Side-chain swaps in a nanobody designed against a DUF1569 domain-containing protein

The target was a DUF1569 domain-containing protein from Acidobacteriota.

Target sequence: MKSLFNPADRESLSHRLAALEPDAQRQWGKMDPAQMLKHCSIALGDLLGDRSVKQAFLGKLITPLIRGQIFGEKPFRRNSPTDPIYVVSDLQDFEAERTRLATLIDRVVQRGAAKTEGRVHPFFGRLSGDQWGRLIYKHFDHHLRQFGV

Starting nanobody, numbered sequentially along the chain: DVQLVESGGGLVQPGGSLRLSCAYSGSTSNIGEMDWYRQAPGKERELVAGIARIVGLKADSTNYADSVKGRFTISRDSAKNTVYLQMNSLKPEDTAVYYCNAIRLLDIDFFRYWGQGTQVTVSS

Here is the predicted structure of the unmutated complex.
């Protein structure tokens, strides 16, 4: 089972993130690479407690039904039709976003699974440290594959 | 982008009624949930009512804060891209800015959008 809290898996993600180019060809969706990086940073900021987080009502309804899919070994399925567009206008934004995401990843890893235990995901609710590690890995893996890395 | 515009707020006496509207536009595919929140001065924003559609179920699911059950009704008109909050038997403690909120599900991600808010004041 892959997890951000496994050193080898974290190292693999770091190498893939370093290989991402600002003009990488997206395989699906509408985000460009800088928008994807910012999106991932927002998700980690929520975990780190930078913002108040409450679980969405729809999340309470459907998470019990899909828990195995979310935290299982299978990569997330490709799904592509329309993304929210956060417009990122130049190369400088890409490098800044890559650095910010790398910093946030380091902070989450430094805290470790024990310190993430019981924190609330804005859609899936309260997660164990192990579930957080698996979810974060699968989320990054999905978006890195979105850009061929 | 999803844009949300609330309307229908105002000044009303205790026991009165108001109907809030939230028109949503833009990239509105895959909106799975619409909510009303409220925020009184000096307090945290709190959920008032929510309405959600699960693809495998034919009817919308609704959720209400205990303080408004039996008095407020959330509904939606998908043909008009609008969500409503019917507020009856209003009390001074219902005074707040009311915000519309949408949850959009795309790919493996979810996105939350907020309107600008509409003031509701219940005062004698």
């Amino acid at each position: 089972m892959k997890s951000l809290f496994n050193p080898a898996d974290r190292e693999s993600l770091s190498h893939r993130l370093a290989a991402l180019e600002p003009d990488a060809q997206r395989q699906w969706g509408k985000m460009d690479p800088a928008q994807m990086l910012k999106h991932c940073s927002i998700a980690l900021g929520d975990l780190l407690g930078d913002r108040s987080v409450k679980q969405a009502f729809l999340g309470k309804l459907i998470t019990p039904l899909i828990r195995g899919q979310i935290f299982g070994e299978k990569p997330f399925r490709r799904n592509s039709p329309t993304d929210p567009i956060y417009v990122v206008s130049d190369l400088q934004d890409f490098e800044a976003e890559r650095t910010r995401l790398a910093t946030l990843i380091d902070r989450v890893v430094q805290r470790g699974a024990a310190k993430t235990e019981g924190r609330v995901h804005p859609f899936f609710g309260r997660l164990s440290g192990d579930q957080w590690g698996r979810l974060i890995y699968k989320h990054f893996d999905h978006h890195l594959r979105q850009f061929g890395v | 982008d999803v844009q949300l515009v609330e309307s229908g707020g105002g000044l009303v006496q205790p026991g009165g009624s108001l109907r809030l509207s939230c028109a949503y536009s833009g990239s509105t595919s895959n909106i799975g949930e619409m909510d009303w929140y409220r925020q009184a001065p000096g307090k945290e924003r709190e959920l008032v009512a929510g309405i959600a559609r699960i693809v495998g179920l034919k009817a919308d699911s609704t959720n209400y804060a205990d303080s408004v059950k039996g008095r407020f009704t959330i509904s939606r008109d998908s043909a008009k891209n609008t969500v409503y909050l019917q507020m009856n038997s209003l009390k001074p403690e219902d005074t707040a800015v009311y915000y519309c909120n949408a949850i959009r599900l795309l790919d493996i991600d979810f996105f939350r959008y907020w309107g600008q808010g509409t003031q509701v004041t219940v005062s004698s």

All structures and effects on binding described here were computed, and are presumably reasonable estimates rather than measurements.

Step 1. From what the model said, L106M, D107G and F111S together likely diminished binding relative to the starting design, which served as the first reference. In the nanobody's CDR3, L106 had rested on target T82 and F111 on target H39. D107 had hydrogen-bonded to target W28, H142 and the backbone of N79. Glycine has no side chain to make such bonds, and serine offers little of phenylalanine's surface. The variant could not be placed reliably on the target, and no single swap could be blamed. The set was dropped.

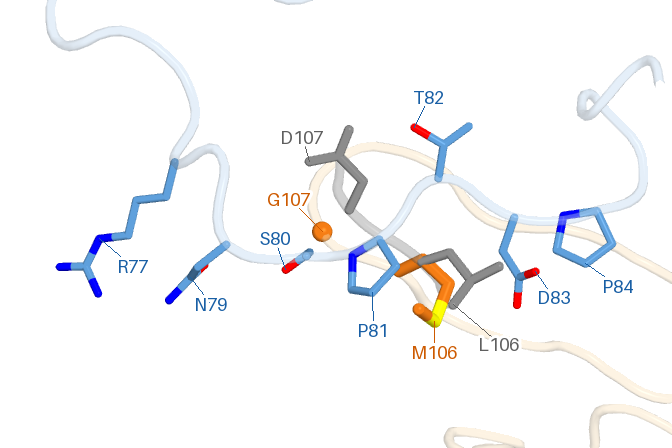
The D107G and L106M sites near target N79, S80 and T82, with old side chains in gray, new ones in orange and target residues in blue. Here and below, any dashes link polar atoms that lie close in one sampled model; the text counts only contacts that most of the models share.

Step 2. Predicted binding after F110Y was weaker, and the reference stood. At this CDR3 position, tyrosine lay against the same target loop residues as phenylalanine had: H121, P122 and F123. The losses came elsewhere, as nanobody I103 left target A56 and nanobody D107 lost its hydrogen bonds to target W28 and H142. Making room for the added hydroxyl may have shifted CDR3 enough to disturb these positions.

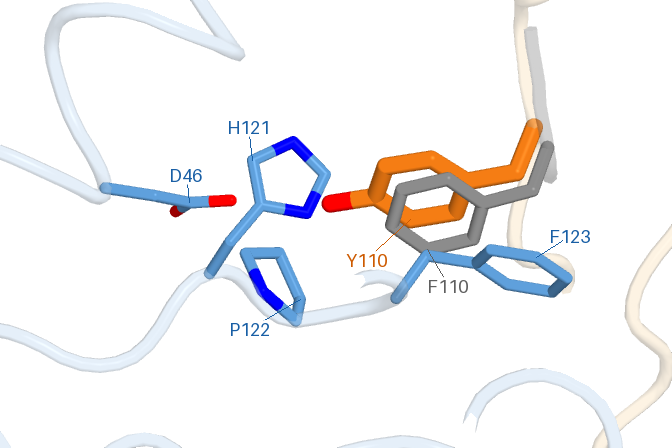
F110Y beside target H121, P122 and F123.

Step 3. When R53K, I108Y and F111L were introduced, the modelled complex was far weaker, and the swaps were discarded. R53, in CDR2, had only grazed target L58. In CDR3, I108 had nestled against target F76, H139 and H142, and F111 against target H39. A long, rigid tyrosine may have been too large for the space that held isoleucine. With three simultaneous changes and no dependable bound structure, this remained a conjecture.

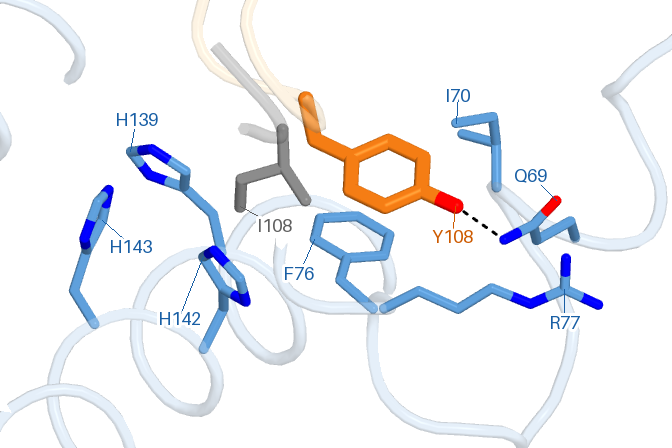
I108Y with target F76, H139 and H142.

Step 4. G50T, I108R and D109F together greatly weakened predicted binding and were not kept. G50, in CDR2, had made only marginal contact with target F57. In CDR3, arginine put a long, charged side chain where I108 had met aromatic rings. Phenylalanine removed the carboxylate through which D109 had hydrogen-bonded to target H39, H139 and H143. Either CDR3 swap could have been costly, but the model settled on no clear binding geometry and the effects could not be separated.

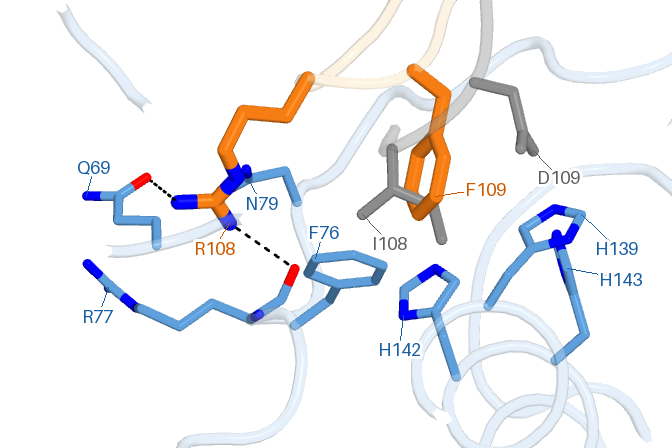
I108R and D109F among target F76, H139, H142 and H143.

Step 5. Computed affinity with D109L alone was severely compromised, and aspartate was retained. Leucine has roughly the shape of aspartate but cannot hydrogen-bond through its side chain to the target's helical residues H39, H139 and H143. No convincing complex formed in the model, which suggested that this histidine cluster needed a polar partner and that filling the space was insufficient. The same loss could have accounted for the result of step 4.

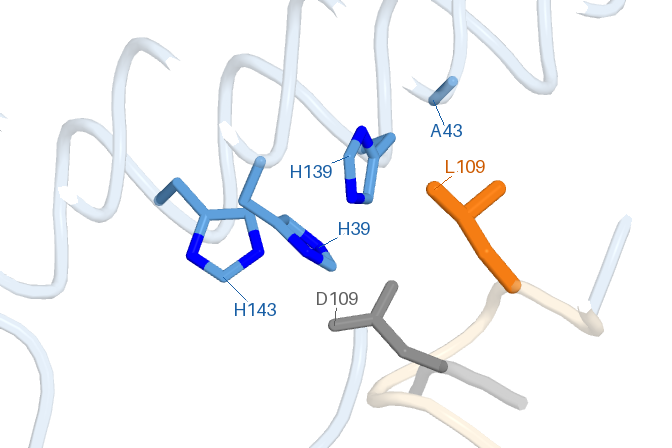
D109L facing target H39, H139 and H143.

Step 6. It seemed from the prediction that the variant carrying E33L, L106D and F110I bound much less strongly than the reference, which was left unchanged. E33, in CDR1, had hydrogen-bonded to the backbone of target F57 and L58 while also lying against them, and leucine could not supply those bonds. In CDR3, aspartate placed a charge where L106 had met target T82, and isoleucine removed the ring that had faced target H121, P122 and F123. The variant's placement was too uncertain to show which change mattered.

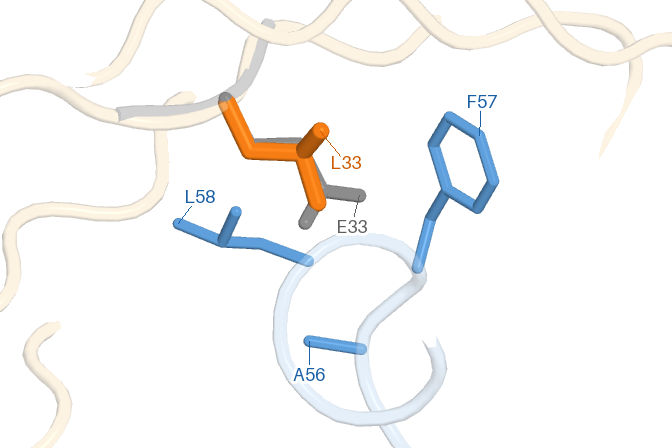
E33L near target A56, F57 and L58, with the variant laid onto the earlier design's pose.

Step 7. According to the model, I54L likely had no appreciable effect on binding, and it was not adopted. Isoleucine at this CDR2 position had touched target L61 and I62, whereas leucine touched L58 and I62. One nonpolar contact was traded for another on the same helical surface, which apparently accepted either isomer.

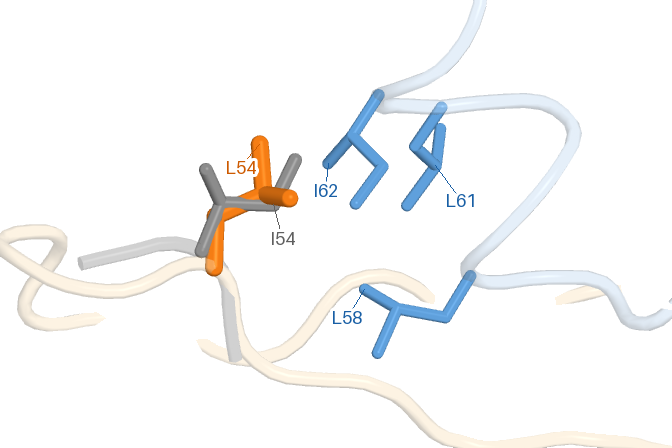
I54L against target L58, L61 and I62.

Step 8. Predicted binding after L106V was stronger, and this variant became the reference. Leucine had leaned on target T82, while the shorter valine kept no persistent contact with the target, so the contacts did not explain the gain. A β-branched residue restricts the backbone and might have steadied CDR3 just ahead of nanobody D107, I108 and D109.

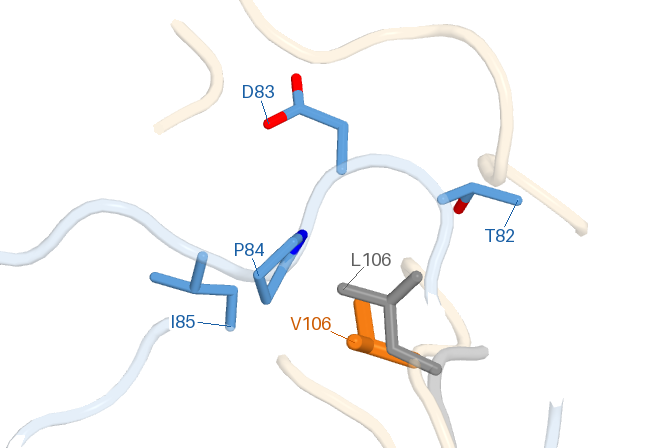
L106V near target T82, D83 and P84.

Step 9. With I103L introduced, the modelled complex was tighter, and the swap was carried forward. Isoleucine at this CDR3 position had contacted the small target residue A56. Leucine instead reached target L58 and F123, the hydrophobic pair that nanobody L105 also engaged. Moving the branch point one carbon farther from the backbone probably let the same nonpolar volume fit these larger side chains.

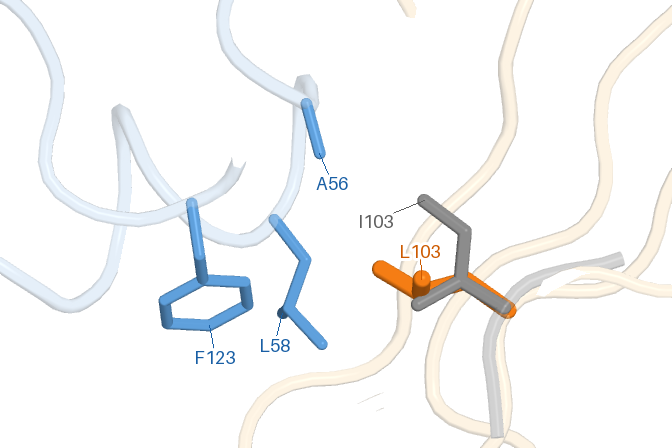
I103L with target A56, L58 and F123.

Step 10. I54V, V55P and R112F together improved predicted binding, and all three entered the reference. In CDR2, V54 kept the contact with target L61 that I54 had made, and P55 brushed target I62, where V55 had had no lasting contact. In CDR3, R112 had only skimmed target A56, whereas F112 settled against both A56 and P122. Replacing a flexible, charged side chain with a ring plausibly suited this nonpolar patch, and proline may have stiffened CDR2. None of the three was tested alone, so the credit belonged to the set.

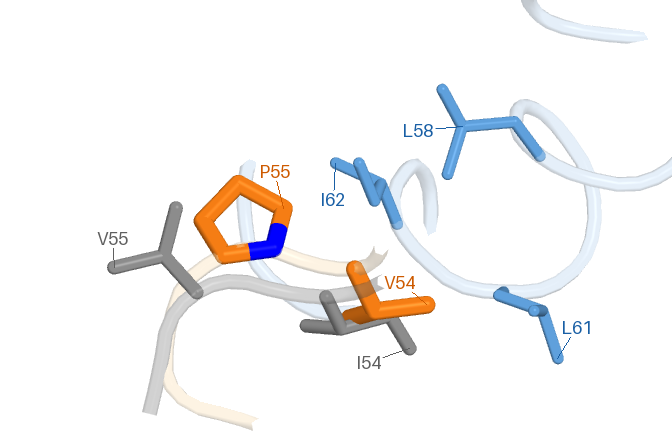
I54V and V55P beside target L58, L61 and I62.

Step 11. Computed affinity with R53T, F110E and F111Y was essentially unaltered, and the reference was kept. T53, in CDR2, grazed target L58 as arginine had, and Y111, in CDR3, stayed on target H39. In the reference, F110 had come to lie against target H121, F123 and F124, while E110 contacted P122 and F123. Nanobody L105 also lost its contact with target L58. A ring at position 110 was thus dispensable in this combination, perhaps because the methylene groups of glutamate provided some nonpolar contact.

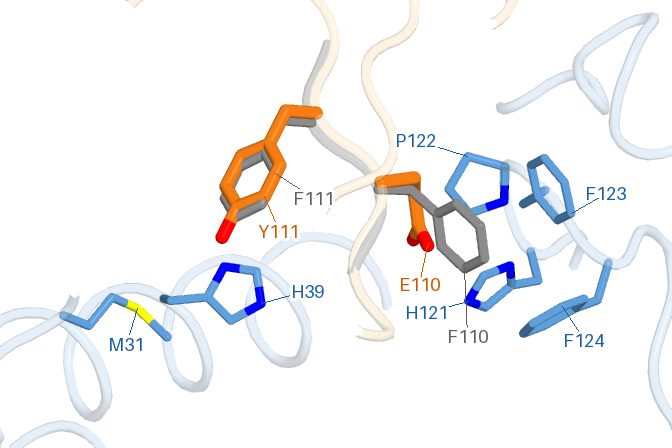
F110E and F111Y with target H39, H121, P122, F123 and F124.

Step 12. The D107P variant appeared in the model to bind far less strongly than the reference and was set aside. Aspartate had hydrogen-bonded to target W28, H142 and the N79 backbone. Proline merely rested on N79, as the neighbouring nanobody V106 now did too. These nonpolar contacts apparently could not replace the hydrogen bonds, and the proline ring may also have constrained CDR3 unfavorably. Loss of the same carboxylate may have contributed in step 1.

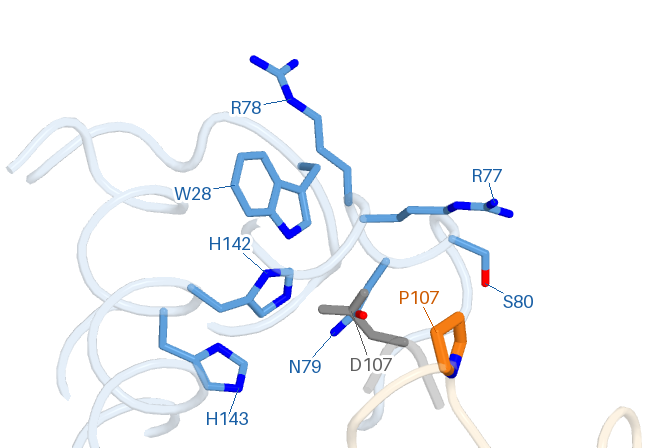
D107P near target W28, N79 and H142.

Step 13. By the model's account, A52I likely diminished binding, so alanine stayed. Both side chains at this CDR2 position lay on target F57 and L58. With isoleucine, nanobody E33 gained contact with target A56, but nanobody V54, L103 and F112 lost their contacts with target L61, L58 and A56, respectively. The extra bulk probably acted as a wedge where a methyl group had allowed close approach.

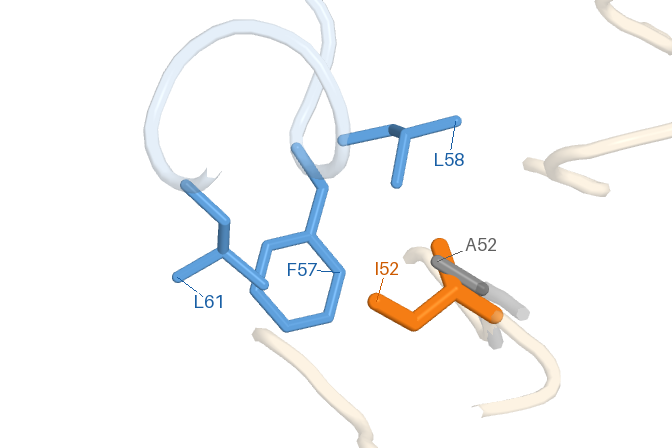
A52I against target F57, L58 and L61.

Step 14. Predicted binding after G32R, L103Y and F110D was much weaker, and none was retained. G32, in CDR1, had sat at the edge of target L58, where arginine would add bulk and charge. In CDR3, tyrosine may have crowded the space between target L58 and F123 that leucine had fitted. Aspartate offered less nonpolar surface to the loop around target F123 than either phenylalanine or glutamate. No trustworthy complex emerged, so the individual contributions stayed unresolved.

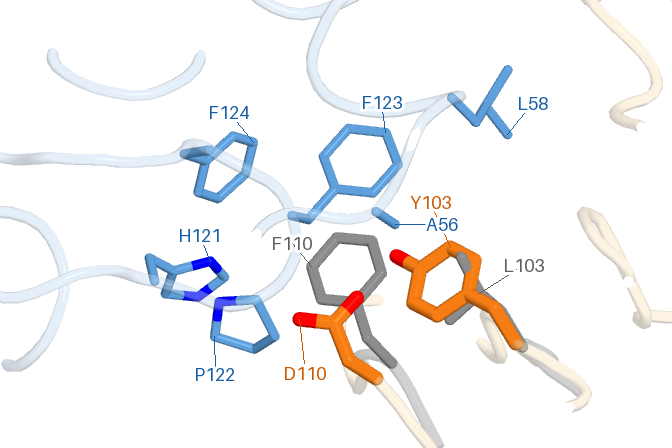
L103Y and F110D with target L58, H121, P122, F123 and F124.

Step 15. When F111Y was introduced alone, the modelled complex was about as tight as before, and the reference was unchanged. Both rings at this CDR3 position lay against target H39, as in step 11. The hydroxyl apparently brought neither benefit nor penalty here, unlike the same swap at position 110.

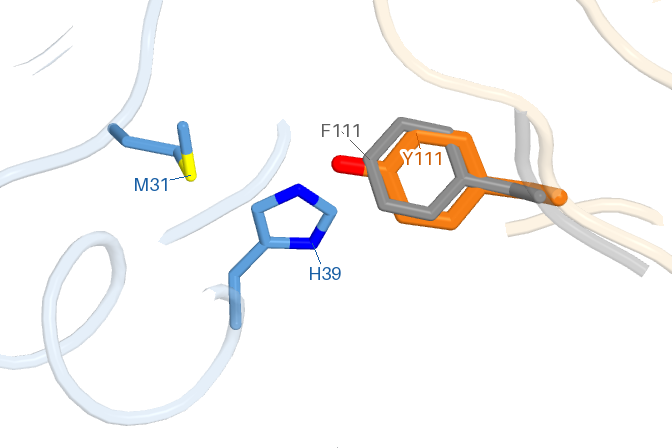
F111Y beside target M31 and H39.

The best design combined I54V, V55P, I103L, L106V and R112F. It was predicted to bind far better than the starting nanobody, and its interface was modelled with confidence.

Final sequence: DVQLVESGGGLVQPGGSLRLSCAYSGSTSNIGEMDWYRQAPGKERELVAGIARVPGLKADSTNYADSVKGRFTISRDSAKNTVYLQMNSLKPEDTAVYYCNALRLVDIDFFFYWGQGTQVTVSS

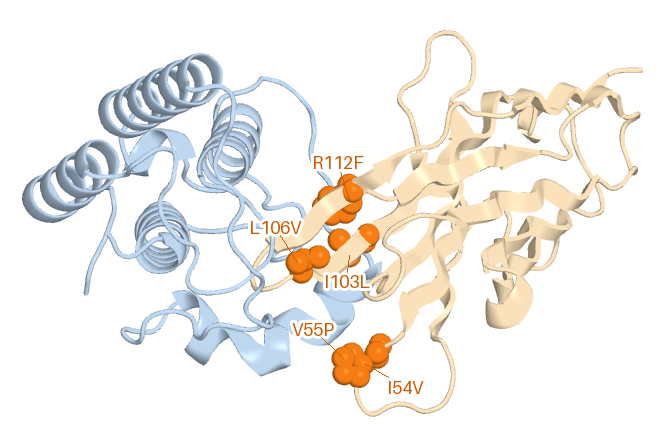
The final complex, with the target in pale blue, the nanobody in pale orange and the side chains that differ from the start as orange spheres.

Overall, the predictions favored an acidic CDR3 core with well-fitted nonpolar residues around it. Nanobody D109 bonded to target H39, H139 and H143, and nanobody D107 to target W28, H142 and the N79 backbone. Replacing either aspartate alone with a nonpolar residue carried a large predicted cost. Between them, I108 met target F76, H139 and H142, and nanobody E33 added hydrogen bonds to the backbone of target F57 and L58. These two were changed only within unfavorable combinations, so the case for keeping them was less direct.

On the target's hydrophobic surface, the predictions favored leucine at nanobody position 103, alongside L105, against target L58 and F123. They also favored a small residue at position 52, which joined framework S61 and N63 on target F57. Valine was preferred to leucine at position 106, and V54, P55 and F112 were favored as a group. Position 54 accepted several aliphatic residues, position 111 accepted phenylalanine or tyrosine, and position 110 tolerated glutamate in one combination. The changes to avoid, according to the model, were removing either aspartate, enlarging position 52 and placing tyrosine at position 110.